# A minibinder for Rickettsia typhi UDP-N-acetylenolpyruvoylglucosamine reductase

The starting design was a 64-residue minibinder that rested its first helix and third strand against the target, the FAD-binding PCMH-type domain of UDP-N-acetylenolpyruvoylglucosamine reductase from Rickettsia typhi.

Target sequence: KVGGNAEIFFKPFDSADLKSFLIQNNKKLPITTFGSGSNIIIRDGGIEGVVIKLGKNFNNIEFLDNHLIVGSSCLNYNLAKFCQANAISGFEFLVGIPGTIGGGVVMNAGAYGSAFQDIIVQIEALDFLGNFLTFTNKEIGFKYRGNNLPKDLILLKAIFKANKG

Starting binder: MSRKEIIIELADFLFERAKEMGFKKIRVAIDGKEKEVDLKEKDKILKELEDAKKIKIILFEAIR

Computed backbone of the complex, before any changes:
Amino acid sequence: KVGGNAEIFFKPFDSADLKSFLIQNNKKLPITTFGSGSNIIIRDGGIEGVVIKLGKNFNNIEFLDNHLIVGSSCLNYNLAKFCQANAISGFEFLVGIPGTIGGGVVMNAGAYGSAFQDIIVQIEALDFLGNFLTFTNKEIGFKYRGNNLPKDLILLKAIFKANKG
Amino acid sequence: MSRKEIIIELADFLFERAKEMGFKKIRVAIDGKEKEVDLKEKDKILKELEDAKKIKIILFEAIR
Repeated sequence: KVGGNAEIFFKPFDSADLKSFLIQNNKKLPITTFGSGSNIIIRDGGIEGVVIKLGKNFNNIEFLDNHLIVGSSCLNYNLAKFCQANAISGFEFLVGIPGTIGGGVVMNAGAYGSAFQDIIVQIEALDFLGNFLTFTNKEIGFKYRGNNLPKDLILLKAIFKANKG
Repeated sequence: MSRKEIIIELADFLFERAKEMGFKKIRVAIDGKEKEVDLKEKDKILKELEDAKKIKIILFEAIR
């Protein structure tokens, strides 16, 4: 029994699949989210319970009504390129931030004098009981390299204000 | 309900959800060995999970 293994490694197909699993689990096993702003650290004892990884079905970018709706698994770089191609200003700093949108939100990641707090309108998430939740910029409670969000959340999408220019 | 019984219950649920969603296969890892299995093999896999010491399950989409 050496650490570094999950008991269940779950890649949900979509948010409904994830919600159904969370309801069924009902907090019986602990949940760790892979790649949404937290790093899995391998050490003695390992990671017990469920590791959830949000795959490519959680990386969409949609531009609608002067807002960007972006899946939490979308790479920061990919959003920056999307915005460049569509003449959407204010997202250039993302080229300097490795990782996903979900990670950027959690860390209030920044570069070149800008940070996620400057562009986020709200996020959508699931809690570990399968309830869909939304958090406005103010409710996220951004701070330097952090936030005031409840812990047990799985971030699904971020909504950004998009200014054409 | 033991921890292993909870894991097996969740695995059963994941097999049934994959079936409901129209998949044909799922990827599992039992005792560190990964394999793709047909969803029809659910009972065989659940038995292997009961006998195993460590369990890792990854849902894998099968395309017709």

The structures and effects described here are predictions from a structural model, plausible but never verified by experiment.

Along the binder's first helix, I6, I7, L10, F13 and L14 covered a largely nonpolar surface that included target I8, F10, F21 and L29. Salt bridges bordered this patch, joining binder R3 to target E7 and E48, binder E9 to target K28, and binder R17 to target D17. Binder M21, F23 and E61 gathered around target F13, while I57 on the binder's third strand shared a backbone hydrogen bond with target F9.

Each variant was made from the best design so far, called the template, and compared with it.

## The third strand and the first helix

The K56->I variant, set against the starting template, was predicted to be an equivalent binder. Binder K56 had lain against target F9, whereas the isoleucine only grazed target A6 and E7. The strand pairing also rearranged, as binder I57 lost its backbone bond to target F9 and binder I58 gained one to target E7. These changes may have cancelled out, and the lysine stayed.

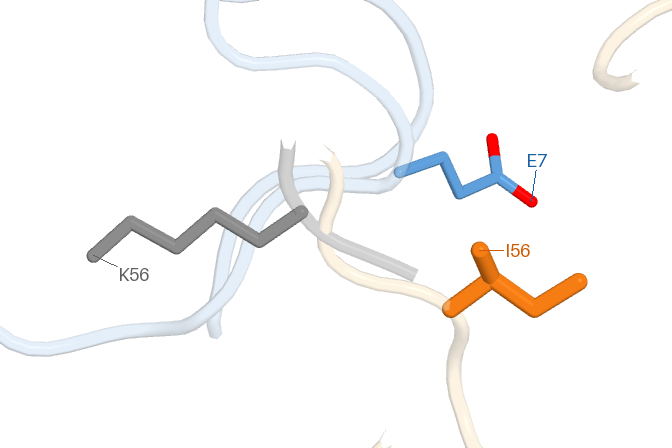
K56->I near target E7, with the old binder laid onto the new pose, the old side chain in gray, the new one in orange and the target in blue. Throughout, dashed lines are the polar contacts of just the one model drawn; some don't hold up in repeat predictions, and the text doesn't count them.

With F13->H, the binder ranked above the template in predicted binding. The phenylalanine had rested against target S20, F21 and Q24. Histidine kept those neighbours and added a hydrogen bond to S20. A ring with polar nitrogens probably suited this partly polar rim better than a plain hydrocarbon ring. This variant became the template.

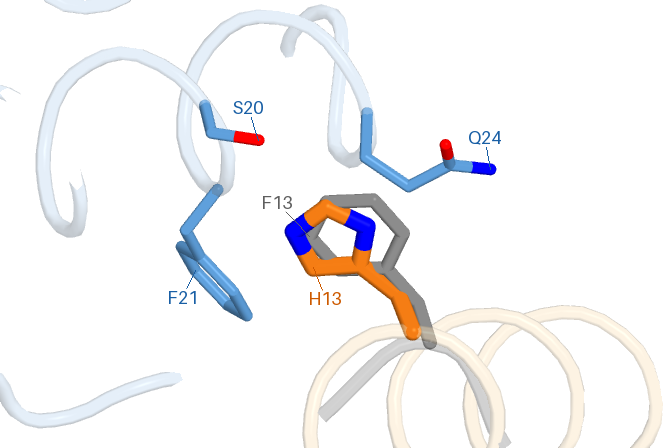
F13->H in the binder, with target S20, F21 and Q24.

Once L14->I was swapped in, the design ended up a stronger binder in the model. Both side chains touched target F10 and F21, but the neighbouring binder H13 gained a hydrogen bond to the backbone of target S20. Isoleucine branches closer to the main chain than leucine, which may have let the helix settle more snugly. The swap was carried forward.

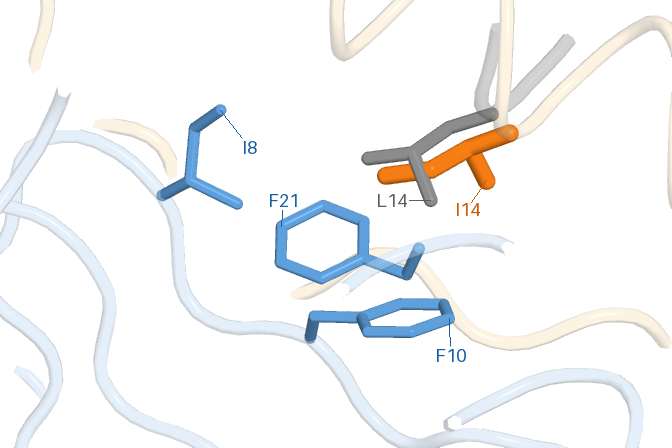
L14->I in the binder, with target I8, F10 and F21.

## The flanking loops and the helix face

Introduced together, E50->K, F60->D and A62->K were a slight improvement for computed binding. Binder positions 50, in the second helix, and 62, in the closing loop, had no lasting target contact before or after. Binder F60 had touched target I8 and made backbone bonds to target F9 and K11, none of which the aspartate retained. Instead, target F9 gained a backbone bond with binder I55 and a contact with binder K56. The strand may have found a better alignment, but no single swap could be credited. All three entered the template.

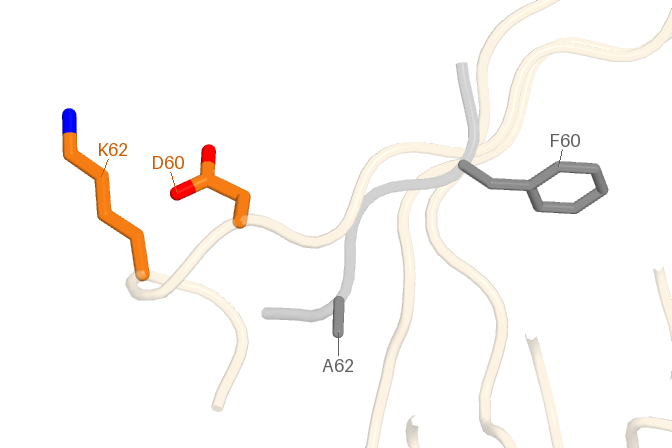
F60->D and A62->K, with the old binder laid onto the new pose and no target residue near enough to draw.

Under the I7->F variant, interaction with the target was predicted to be disfavoured. The phenylalanine met target E7 and I8, as isoleucine had, but the binder shifted. Binder I55 lost its backbone bonds to target E7 and F9, and binder I57 paired with E7 instead. The larger ring presumably could not fit without disturbing the adjacent strand, and I7 was retained.

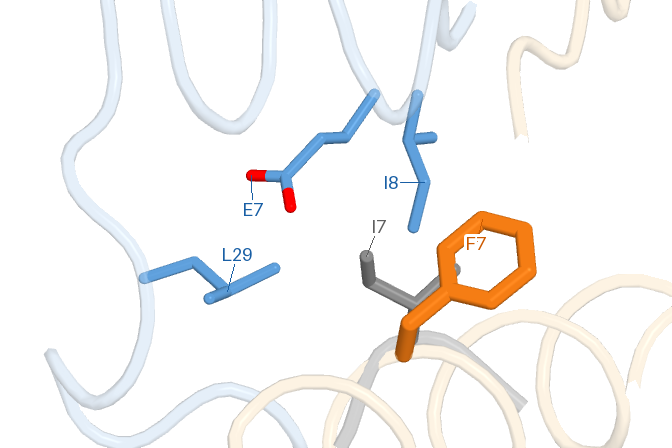
I7->F in the binder, with target E7, I8 and L29.

The F23->L variant, compared with the template, was a far weaker binder in the prediction. Binder F23 had reached from its loop to target F13, whereas leucine found no consistent partner. Binder H13 also lost its bond to the backbone of target S20, and binder I55 its bond to target F9. The contact between aromatic rings seemed to steady much of the interface. The template kept F23.

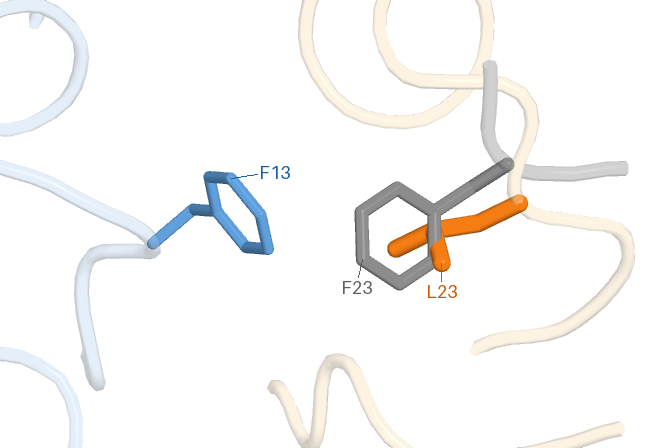
F23->L in the binder, with target F13.

## The strand edge and the closing loop

With I57->V, the design was expected to rank alongside the template as a binder. This position held target F9 through a backbone hydrogen bond, which valine preserved. Both residues are beta-branched and comfortable in strands, so the missing carbon apparently mattered little. The template was unchanged.

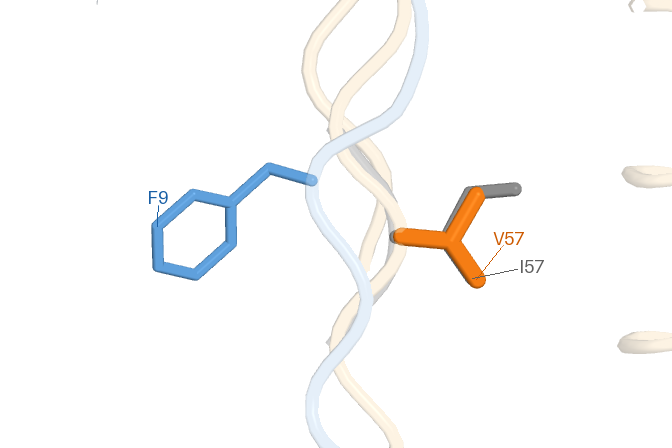
I57->V in the binder, with target F9.

Swapping in E61->W left a weaker predicted binder. The loop glutamate had touched target F13, formed a salt bridge with target K56 and hydrogen-bonded to target N57. Tryptophan leaned on target P12 and F13 and bonded to the backbone of target K11, but gave up both earlier polar partners. Binder I55 also lost its backbone pairing. The added nonpolar surface apparently did not repay these losses, and the swap was dropped.

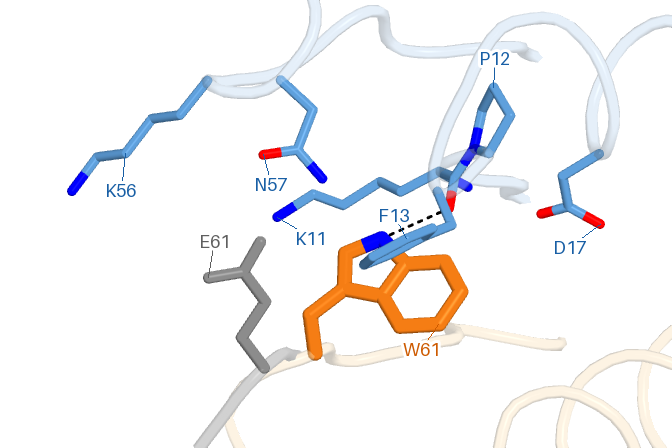
E61->W in the binder, with target K11, P12, F13, D17, K56 and N57.

Introduced into the binder's third strand, K56->P was a neutral change for modelled binding. The lysine's contact with target F9 gave way to glancing contacts with target G4 and A6 through F9. Proline lacks a backbone NH and often disrupts strands, and binder I55 did lose its pairing. A new backbone bond from binder I58 to target F9 and a salt bridge from binder E34 to target K1 may have compensated. The template kept its lysine.

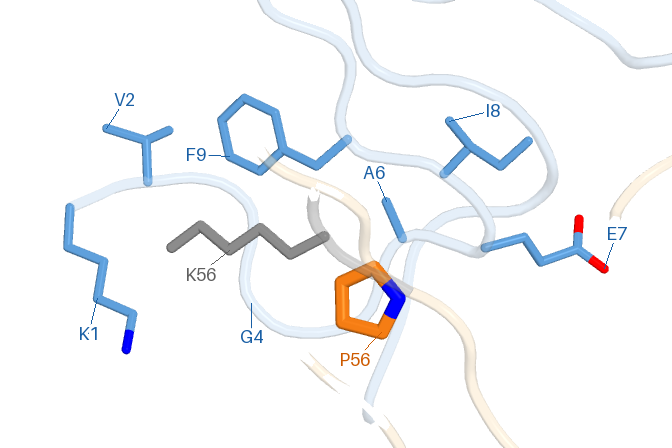
K56->P in the binder, with target K1, V2, G4, A6, E7, I8 and F9.

## The centre of the helix face

With I14->W, the modelled interaction was disfavoured. Isoleucine had touched both target F10 and F21. Tryptophan kept F10 and hydrogen-bonded to target D17, but lost F21. Next door, binder H13 no longer nestled against target S20 and F21, although it gained a bond to target Q24. The indole was probably too bulky for a site that accepted leucine and favoured isoleucine, and I14 remained.

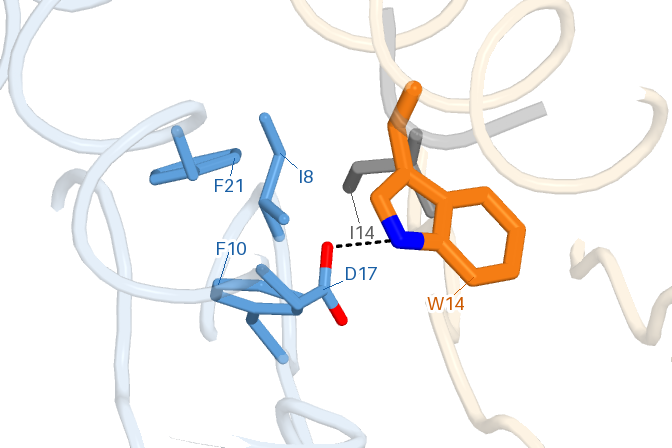
I14->W in the binder, with target I8, F10, D17 and F21.

The variant combining H13->E, I14->G and K54->N was computed to be a far weaker binder than the template. Binder H13 had engaged target S20, F21 and Q24, binder I14 had covered target F10 and F21, and binder K54 had bonded to the backbone of target N5. The model could not place the variant reliably, so no new contacts could explain the result. Glycine removes a side chain and tends to destabilise helices, but its share of the loss could not be separated from the others. None was kept.

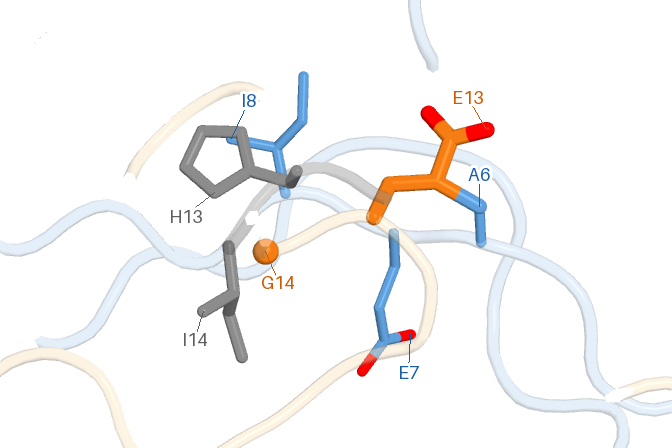
H13->E and I14->G, with target A6, E7 and I8 and the old binder laid onto the new pose.

With I7->K, L10->K and M21->E, the binder ranked far below the template in predicted binding. Binder I7 had contacted target E7 and I8, binder L10 had sat among target I8, F21, Q24, N25 and L29, and binder M21 had touched target F13 and D17. The variant docked differently, with binder K7 bridging to target D44, binder K10 near target N5 and I42, and binder E21 bridging to target K53. Burying charges is costly, so the swaps together probably drove the helix off its nonpolar patch. The template stood.

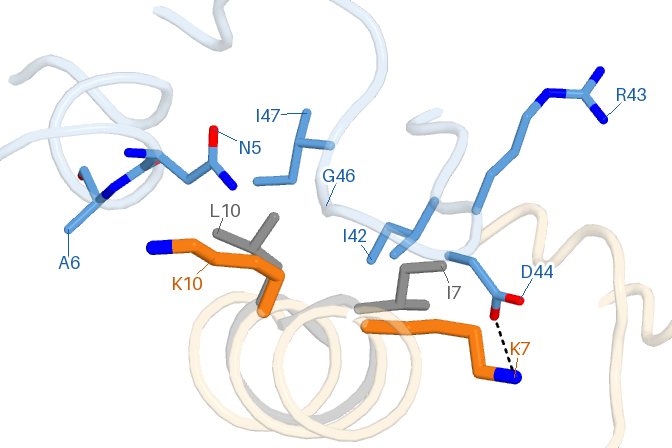
L10->K and I7->K, with target N5, A6, I42, R43, D44, G46 and I47 and the old binder laid onto the new pose.

## Where the strand meets the loop

Introduced just beyond the third strand, L59->H was a setback for predicted binding. Leucine had only brushed target K11, F13 and D17. Histidine lay against target F10 and formed backbone bonds with target F9 and K11. However, binder I55 lost its pairing with target E7 and F9, and binder F23 left target F13. The local gains seemed to come at the expense of more useful contacts, and L59 was retained.

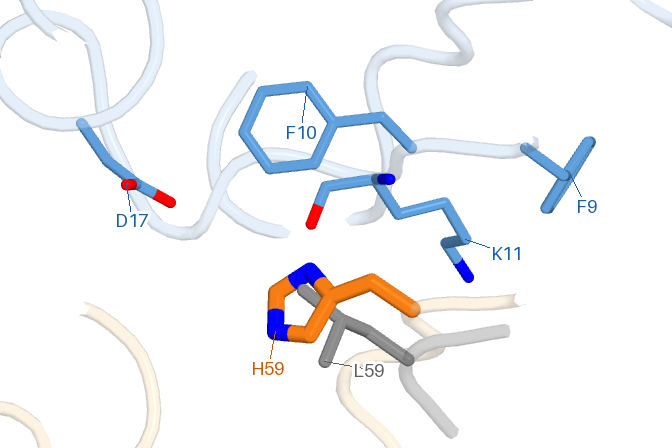
L59->H, with target F9, F10, K11 and D17 and the old binder laid onto the new pose.

Under the I58->S variant, interaction with the target was predicted to be favoured. Isoleucine had only skimmed target F9 and K11, whereas serine settled against K11. Binder I55 gained contact with target I8, binder L59 with target F10, and binder H13 bonded to target Q24. In exchange, H13 lost contact with target F21, and binder R17 lost its salt bridge to target D17. The smaller side chain may have let the strand seat more closely. The swap was kept.

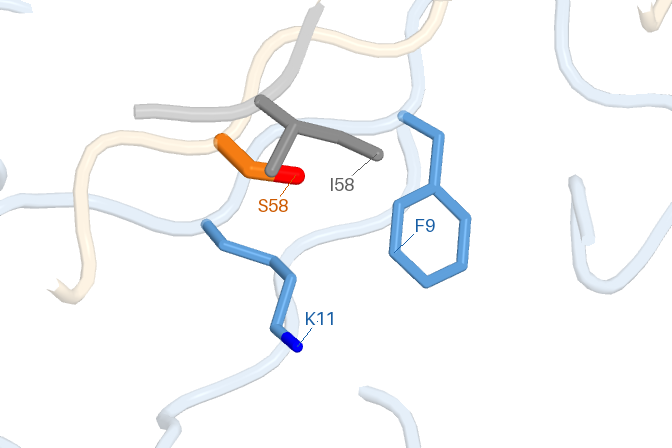
I58->S in the binder, with target F9 and K11.

## The interface as a whole

The best design carried F13->H, L14->I, E50->K, I58->S, F60->D and A62->K. It ranked far above the start in predicted binding, and its interface was modelled with confidence.

Final binder: MSRKEIIIELADHIFERAKEMGFKKIRVAIDGKEKEVDLKEKDKILKELKDAKKIKISLDEKIR

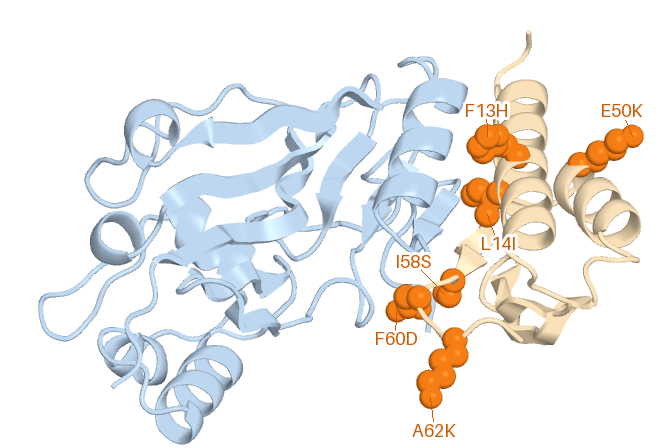
The whole final complex, with the target in pale blue, the binder in pale orange and the side chains that differ from the start as orange spheres.

The predictions favoured a helix with a nonpolar face over target I8, F10, F21 and L29. On the binder, that meant isoleucine at positions 7 and 14 around a central L10, with a hydrogen-bonding histidine at 13 facing target S20 and Q24. They also favoured an aromatic ring at binder position 23, joining binder M21 against target F13.

Beside the helix, the preferred design paired the backbone of binder positions 55, 57 and 59 with target E7, F9 and K11. Binder positions 56 and 57 tolerated the swaps tried, while a small serine was preferred at 58, leucine over histidine at 59, and glutamate over tryptophan at 61. The predictions argued against bulky rings at binder positions 7 and 14, several charges on the buried helix face, loss of the ring at 23, and local contacts gained by pulling the rest of the interface out of place.